The target is DNA recombination and repair protein Rad51-like C-terminal domain-containing protein.

Target sequence: MLDLESGPVHVSVEEGIGGTSLCLSLAVDVLKSNFRVVWLGRNTLHPQRTQEIFSGLNGSQLDRFFFMEFTTNLLARVNALNPLIKRLDETDLIVIDDWCPSSGRATADDLKAVRNLISTTNNTRLILTSKAYESPSADEYKWKSRGSQISGLRQVWLLREEGIRNYRKLIDGEQQTRLRLSESGFSIV

Starting minibinder: MSKKKSVTIHVFIEKDGVDVEVVPDEGSEATEEDAEEMKEYLLKKLKKRYRKIEDNYFKVKEVPAESKEEFEEITKNVLELFPLRRRR

This is the structural model for those sequences.
Amino acid sequence: MLDLESGPVHVSVEEGIGGTSLCLSLAVDVLKSNFRVVWLGRNTLHPQRTQEIFSGLNGSQLDRFFFMEFTTNLLARVNALNPLIKRLDETDLIVIDDWCPSSGRATADDLKAVRNLISTTNNTRLILTSKAYESPSADEYKWKSRGSQISGLRQVWLLREEGIRNYRKLIDGEQQTRLRLSESGFSIV
Amino acid sequence: MSKKKSVTIHVFIEKDGVDVEVVPDEGSEATEEDAEEMKEYLLKKLKKRYRKIEDNYFKVKEVPAESKEEFEEITKNVLELFPLRRRR
């Protein structure tokens, strides 16, 4: 679905189309392999939606999913989770869902938190999301990414597919993948 | 000025045994000595509870505490989150 093996990934998500559901679907693949997922979320996960996407996991696999809400203080949460982060390896996944506020720029603390996390991991797979925003006069894309504030992130886009309600475009450089959003999360069309 | 002490407690229950790490929360009055004391107490108690571990799992709990007595009470309550593996 999305290459997480080639370094940290930032996904710019058009508002309202399921950035969280994409990350939950990716987490399922990691958990099904009996690896660990650490999830830092701006907001709590929707219980029913999460249960639907996680429905194929057993109890042991679910015990490897770790969620912490950061709300407004990402740096404090990353620092508090440092012992856990240091125990993860390249088979594991860290998700930061909605790392950058939808209004304004990332604060110095937000930037420090992400940079510290990237420098601390043992090559752990990392995905960050934030909302894409419109920019006038964009050449190839009318959308702009908040991920450009951090060097070393591969920029990926999750956008609406025109005319098809539950379809999305996942754009990773020259590679475009059509995804379908259903009750069980995202799948390749 | 707040007199609050707050820590984040990590408990790792793995095939090789139990480990505990305690981190003073940012902006808290909790010291590294407070955290080490709690870590040593929890580690001692949890090692006795987990003699044989068949699966690896871990839990993290954010645990605010405002006094030494509260640290000790919270430590006991944390043990309740990690029960012995049930038989049958």
């Amino acid at each position: 679905m999305l290459d997480l093996e080639s370094g940290p990934v930032h996904v710019s998500v058009e508002e309202g189309i399921g950035g969280t559901s994409l990350c939950l679907s990716l987490a399922v693949d990691v958990l099904k392999s009996n690896f660990r997922v650490v999830w830092l979320g701006r907001n709590t996960l929707h219980p029913q939606r999460t249960q639907e996407i996680f429905s194929g996991l057993n109890g042991s696999q679910l015990d490897r999913f770790f969620f912490m809400e950061f709300t407004t203080n990402l740096l404090a949460r990353v620092n508090a989770l440092n012992p856990l982060i240091k125990r993860l390896d390249e088979t594991d996944l860290i998700v930061i869902d909605d790392w950058c506020p939808s209004s304004g720029r990332a604060t110095a603390d937000d930037l420090k938190a992400v940079r510290n996390l990237i420098s601390t991991t043992n090559n752990t797979r990392l995905i960050l999301t934030s909302k894409a925003y419109e920019s006038p006069s964009a050449d190839e894309y009318k959308w702009k990414s908040r991920g450009s504030q951090i060097s070393g992130l591969r920029q990926v886009w999750l956008l609406r597919e025109e005319g098809i309600r539950n379809y999305r475009k996942l754009i990773d450089g020259e590679q475009q993948t059509r995804l379908r959003l259903s009750e069980s999360g995202f799948s390749i069309v | 000025m707040s007199k609050k002490k707050s820590v984040t407690i990590h408990v790792f229950i793995e095939k090789d045994g139990v480990d505990v790490e305690v981190v003073p929360d940012e902006g808290s009055e909790a010291t590294e000595e407070d955290a080490e004391e709690m870590k040593e107490y929890l580690l001692k108690k949890l090692k006795k509870r987990y003699r044989k571990i068949e699966d690896n799992y871990f839990k993290v709990k954010e645990v605010p505490a405002e006094s030494k007595e509260e640290f000790e009470e919270i430590t006991k309550n944390v043990l309740e989150l990690f029960p012995l593996r049930r038989r049958r």

All structures and outcomes here were computed with a structural model and have not been checked by experiment.

The first trial swapped the binder's asparagine 56 to glycine and phenylalanine 58 to glutamate, giving a poorer predicted binder. On the third strand, Asn56 had made a backbone hydrogen bond to target Arg64, while Phe58 lay against target Arg36, Phe66 and Leu84. The variant could not be placed reliably. A charge probably suits that largely hydrophobic patch badly, though glycine may also have loosened the strand.

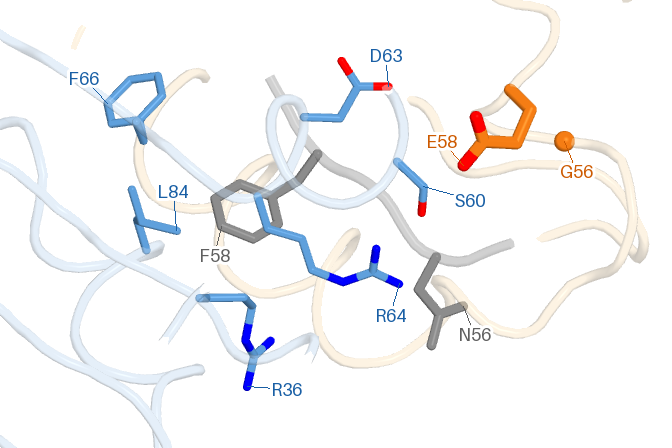
Phenylalanine 58 to glutamate and asparagine 56 to glycine on the earlier pose, with old side chains gray, new ones orange, and target residues including Arg64, Phe66 and Leu84 blue. Dashes in these pictures mark polar contacts in a single prediction; some don't hold up in repeat predictions, and the text doesn't count them.

Glutamate 14 to aspartate with glutamate 21 to histidine also came out behind the starting design in the prediction. Binder Glu14, on the first strand, had formed a salt bridge with target Arg87, and Glu21, on the second, had rested on target Pro83. No dependable pose emerged, and either swap could have been responsible.

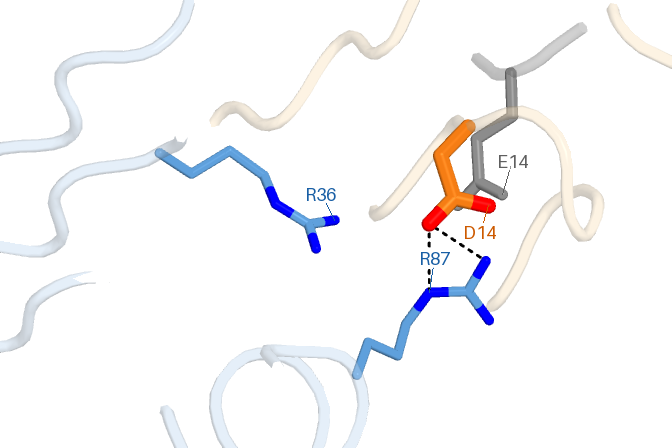
Glutamate 14 to aspartate, with target Arg36 and Arg87.

Trial 3 changed lysine 59 to glycine, which was predicted to stabilize the complex greatly. This third-strand lysine had only grazed target Asp63 and Phe66, and glycine still just brushed Phe66, so the contacts do not explain the gain. The variant became the reference, the design on which further swaps were built and judged.

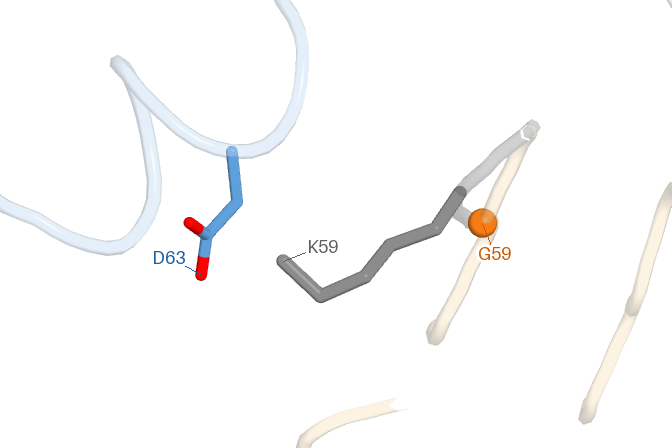
Lysine 59 to glycine, beside target Asp63.

Next came glutamate 14 to aspartate with aspartate 16 to lysine, and the pair ranked far worse. Binder Asp14 kept the salt bridge to target Arg87, while loop position 16 had no lasting contact with either side chain. Nothing in those contacts accounted for the drop.

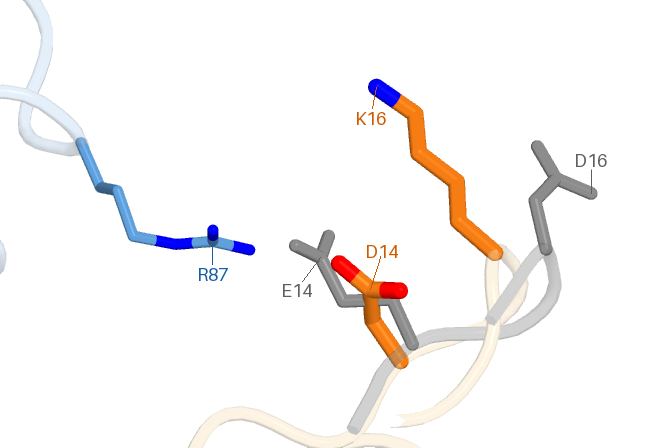
Glutamate 14 to aspartate and aspartate 16 to lysine, with target Arg87.

Aspartate 16 to lysine alone ranked about level with the reference and was not kept. The position again made no stable contact. This pointed to Asp14 as the likely problem in the previous trial, perhaps because the shorter side chain reaches target Arg87 with poorer geometry.

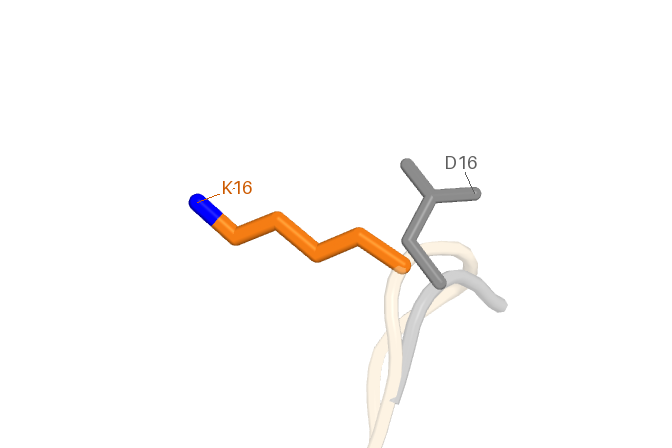
Aspartate 16 to lysine, with no target residue close enough to draw.

In trial 6, glutamate 21 to methionine and phenylalanine 58 to glutamate made a far poorer predicted binder. The old side chains had covered target Pro83 and the patch around target Phe66, respectively, and the variant had no convincing placement. Both trials with Glu58 had now lost, suggesting a need for the ring, although neither tested it alone.

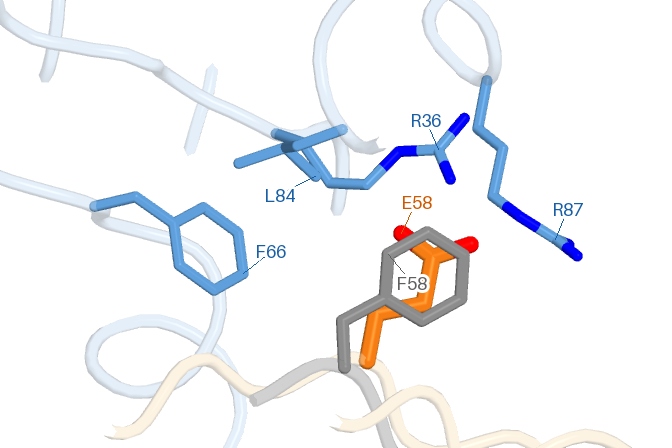
Phenylalanine 58 to glutamate on the earlier pose, with target Arg36, Phe66, Leu84 and Arg87.

Swapping glutamate 26 to leucine left the prediction essentially unchanged. The loop glutamate had touched target Ala76 and hydrogen bonded to Asn79, whereas leucine leaned on target Leu75 and Ala76. Extra hydrophobic contact may have offset the lost hydrogen bond. The reference kept Glu26.

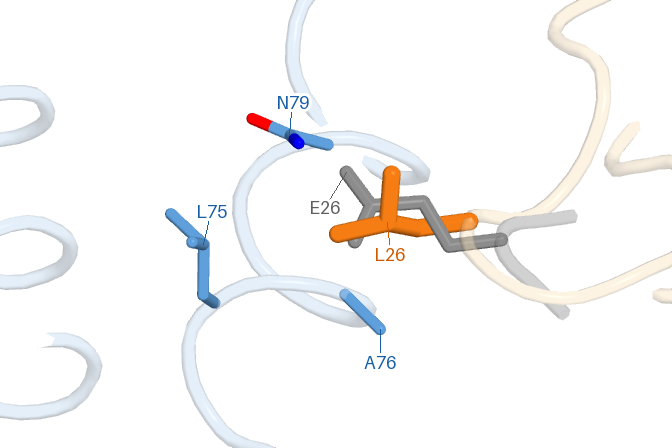
Glutamate 26 to leucine, with target Leu75, Ala76 and Asn79.

Trial 8 combined phenylalanine 12 to glutamate with glutamate 26 to valine and came out far behind in the prediction. From the first strand, binder Phe12 had lain across target Pro83, Leu84 and Arg87, and the variant found no trustworthy pose. Since position 26 had tolerated leucine, suspicion fell mainly on replacing a broad nonpolar ring with a carboxylate.

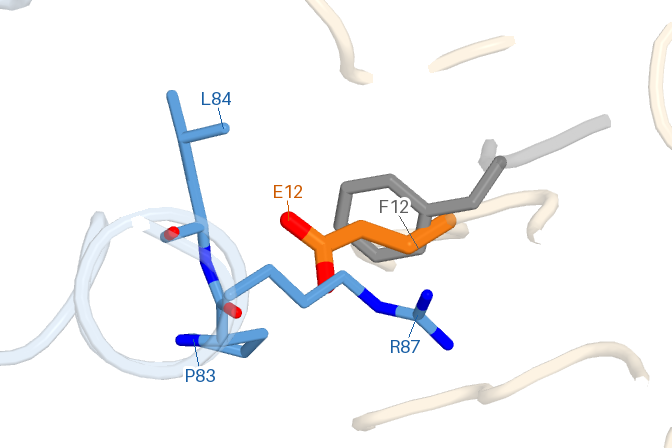
Phenylalanine 12 to glutamate on the earlier pose, with target Pro83, Leu84 and Arg87.

Phenylalanine 12 to glutamate, this time with glycine 59 to methionine, was predicted to destabilize the complex severely. The binder's placement was again uncertain. Losing the ring on the target helix was a plausible shared cause, but restoring a long side chain at 59 could also have undone the benefit of glycine.

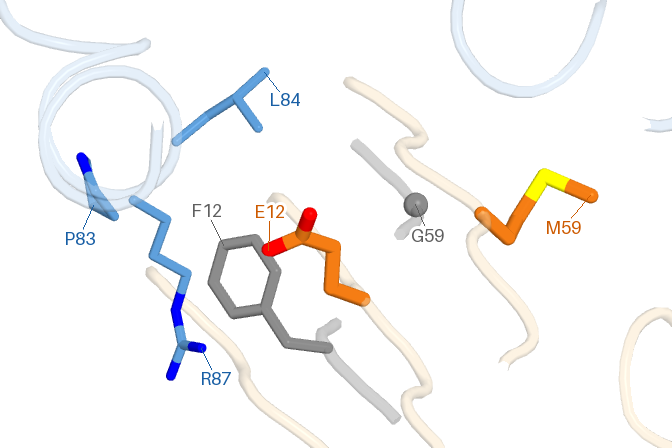
Phenylalanine 12 to glutamate and glycine 59 to methionine on the earlier pose, with target Pro83, Leu84 and Arg87.

With glutamate 14 to leucine and valine 23 to leucine, trial 10 ranked far worse. Leucine cannot replace the salt bridge to target Arg87, and it added bulk where the second strand's Val23 had met target Ala80 and Pro83. Without a reliable pose, neither effect could be traced.

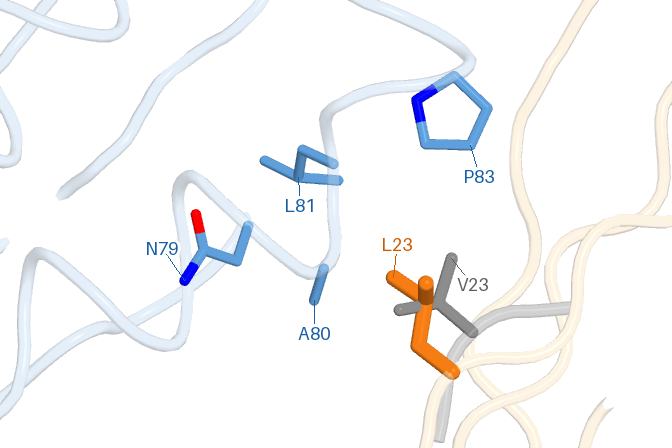
Valine 23 to leucine on the earlier pose, near target Ala80 and Pro83.

Trial 11 paired valine 23 to leucine with phenylalanine 58 to tryptophan and produced a better predicted binder. Leu23 touched target Ala80 and Pro83, as valine had. Trp58 retained target Arg36, Phe66 and Leu84 and also reached Arg87. The larger indole, which can lie against both hydrophobic groups and arginines, plausibly helped, although it was not tested alone. Both swaps entered the reference, and the tolerance for Leu23 made Leu14 the likelier cause of the preceding loss.

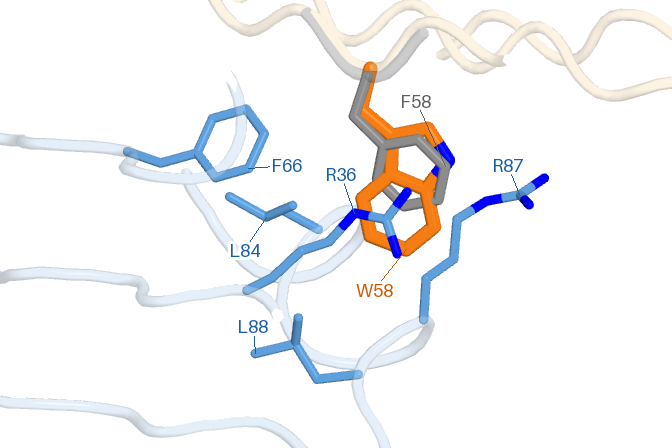
Phenylalanine 58 to tryptophan, with target Arg36, Phe66, Leu84, Arg87 and Leu88.

Glutamate 14 to methionine plus glycine 59 to tyrosine fell far behind this new reference in the prediction. The pair removed a charged partner of target Arg87 and put a large ring where glycine had skimmed target Phe66. The pose was unresolved, and either change may have hurt.

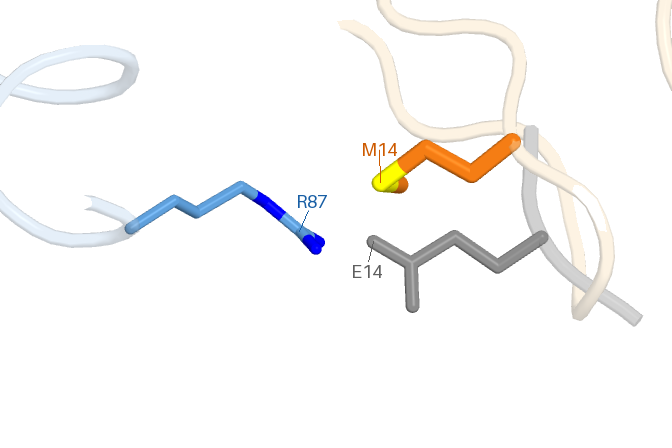
Glutamate 14 to methionine on the earlier pose, with target Arg87.

In trial 13, histidine 10 to tyrosine and glutamate 26 to methionine ranked far worse. On the first strand, binder His10 had hydrogen bonded to the backbone of target Ala80 and Leu84 while nestling against Leu81, Pro83 and Leu84. Tyrosine kept only the packing with Leu84, and Met26 lost hold of target Ala76. The binder shifted: its Trp58 reached target Leu88, but its Thr8, Phe12 and Val60 left target Ala80, Pro83 and Leu84, respectively. Tyrosine may have been too large for the site.

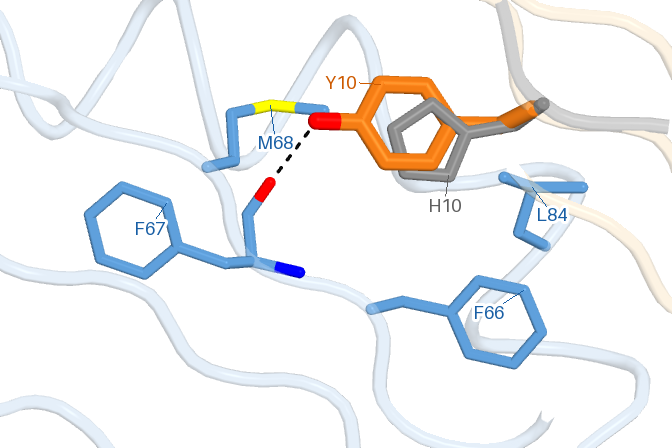
Histidine 10 to tyrosine, with the old binder laid onto the new pose beside target Phe66, Phe67, Met68 and Leu84.

Lysine 3 to glutamate made no real difference to the ranking and was not carried forward. Neither side chain engaged the target consistently from this loop, which probably explains why reversing the charge mattered so little.

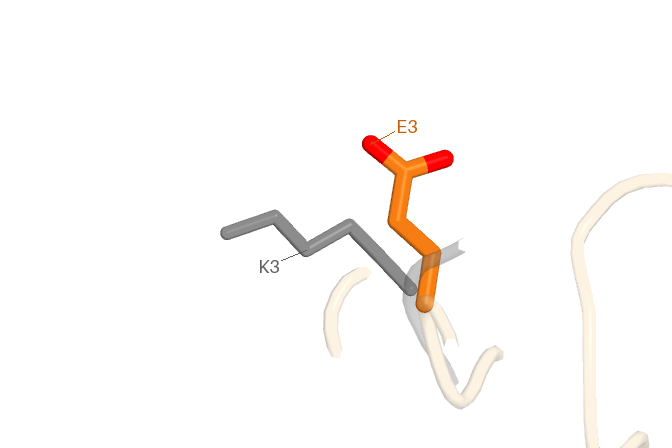
Lysine 3 to glutamate, with no target residue near enough to show.

Trial 15 swapped phenylalanine 12 to glutamate and glutamate 21 to phenylalanine, yielding a much poorer predicted binder. Both original residues had touched target Pro83, and the variant could not be positioned with confidence. A ring on the neighboring strand apparently could not stand in for Phe12.

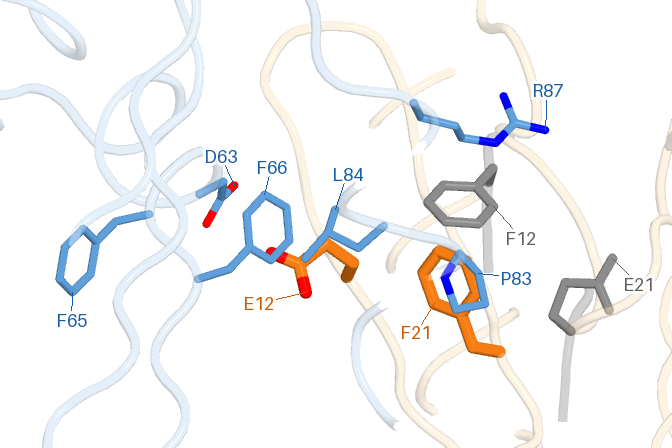
Phenylalanine 12 to glutamate and glutamate 21 to phenylalanine on the earlier pose, with target residues including Pro83, Leu84 and Arg87.

Histidine 10 to tyrosine together with glutamate 26 to glutamine was predicted to destabilize the complex greatly. Here tyrosine preserved histidine's packing and the hydrogen bond to target Ala80, but lost the one to Leu84. Binder Gln26 scarcely reached target Ala76, and binder Thr8 and Leu23 came away from target Ala80. Both Tyr10 variants thus lost neighboring contacts, consistent with a poorer fit, though both also changed position 26.

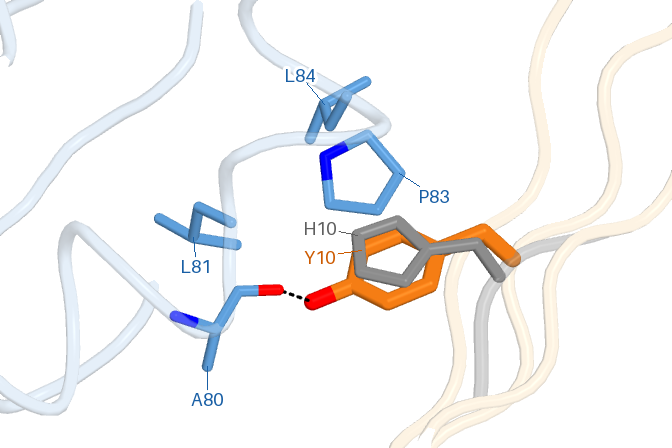
Histidine 10 to tyrosine, with target Ala80, Leu81, Pro83 and Leu84.

Leucine 23 to glutamate and aspartate 25 to glutamate, in trial 17, came out behind in the prediction. Loop residue Asp25 had only brushed target Ala80, and the longer Glu25 formed a salt bridge with target Arg77. However, Glu23 held only target Pro83, while binder Thr8 and Glu26 lost target Ala80 and Ala76, respectively. The new charge pair seemingly did not repay the lost packing.

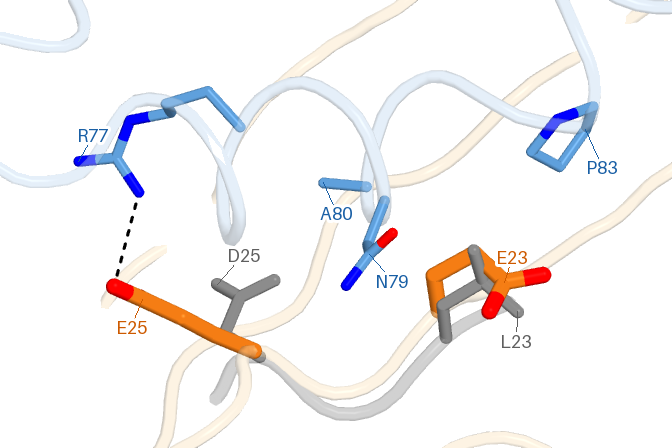
Leucine 23 to glutamate and aspartate 25 to glutamate, with target Arg77, Asn79, Ala80 and Pro83.

Trial 18 changed leucine 23 back to valine and arginine 51 to glycine, and it ranked better, becoming the reference. Val23 met target Ala80 and Pro83 just as leucine had, and loop position 51 had no persistent contact before or after. The contacts leave the gain unexplained. Valine's preference for strands or glycine's freedom in a loop might have contributed.

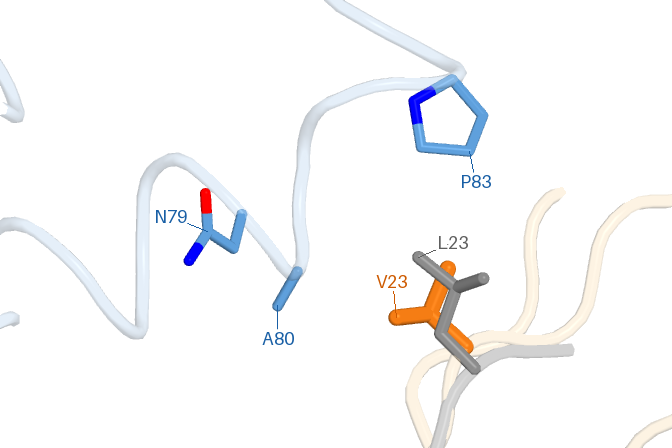
Leucine 23 to valine, with target Asn79, Ala80 and Pro83.

That design was the best overall and a far better predicted binder than the start, with a confidently modelled interface. It carried arginine 51 to glycine, phenylalanine 58 to tryptophan and lysine 59 to glycine.

Final sequence: MSKKKSVTIHVFIEKDGVDVEVVPDEGSEATEEDAEEMKEYLLKKLKKRYGKIEDNYWGVKEVPAESKEEFEEITKNVLELFPLRRRR

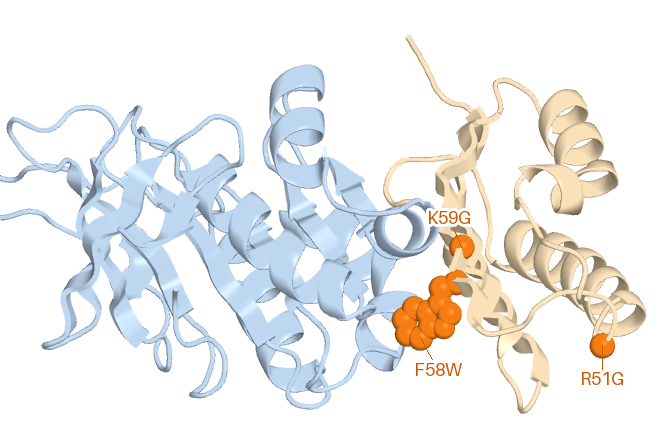
The final complex, with the target pale blue, the binder pale orange, and side chains that differ from the start as orange spheres.

For this target, the predictions favor binder strands that cover the helical surface from target Ala80 to Arg87. That means a compact hydrogen-bonding His10, an aromatic Phe12, and modest side chains such as Thr8 and Val23 against target Ala80. Binder position 58 suits a large aromatic, with tryptophan spanning target Arg36, Phe66, Leu84, Arg87 and Leu88, supported by binder Val60. Glycine at 59 was the only swap shown to help on its own.

Around this core, the predictions favor complementary charges: binder Asp19, Glu62 and Arg85 paired with target Arg87, Arg77 and Asp63, respectively. Binder Glu14 also looks worth keeping, since every variant replacing it lost, although its salt bridge was not among the final contacts. Binder loop positions 3, 16 and 26 each tolerated the single swap tried. Judging from paired swaps, the changes to avoid in the binder are glutamate at 12, 23 or 58, tyrosine at 10, and bulky side chains at 59.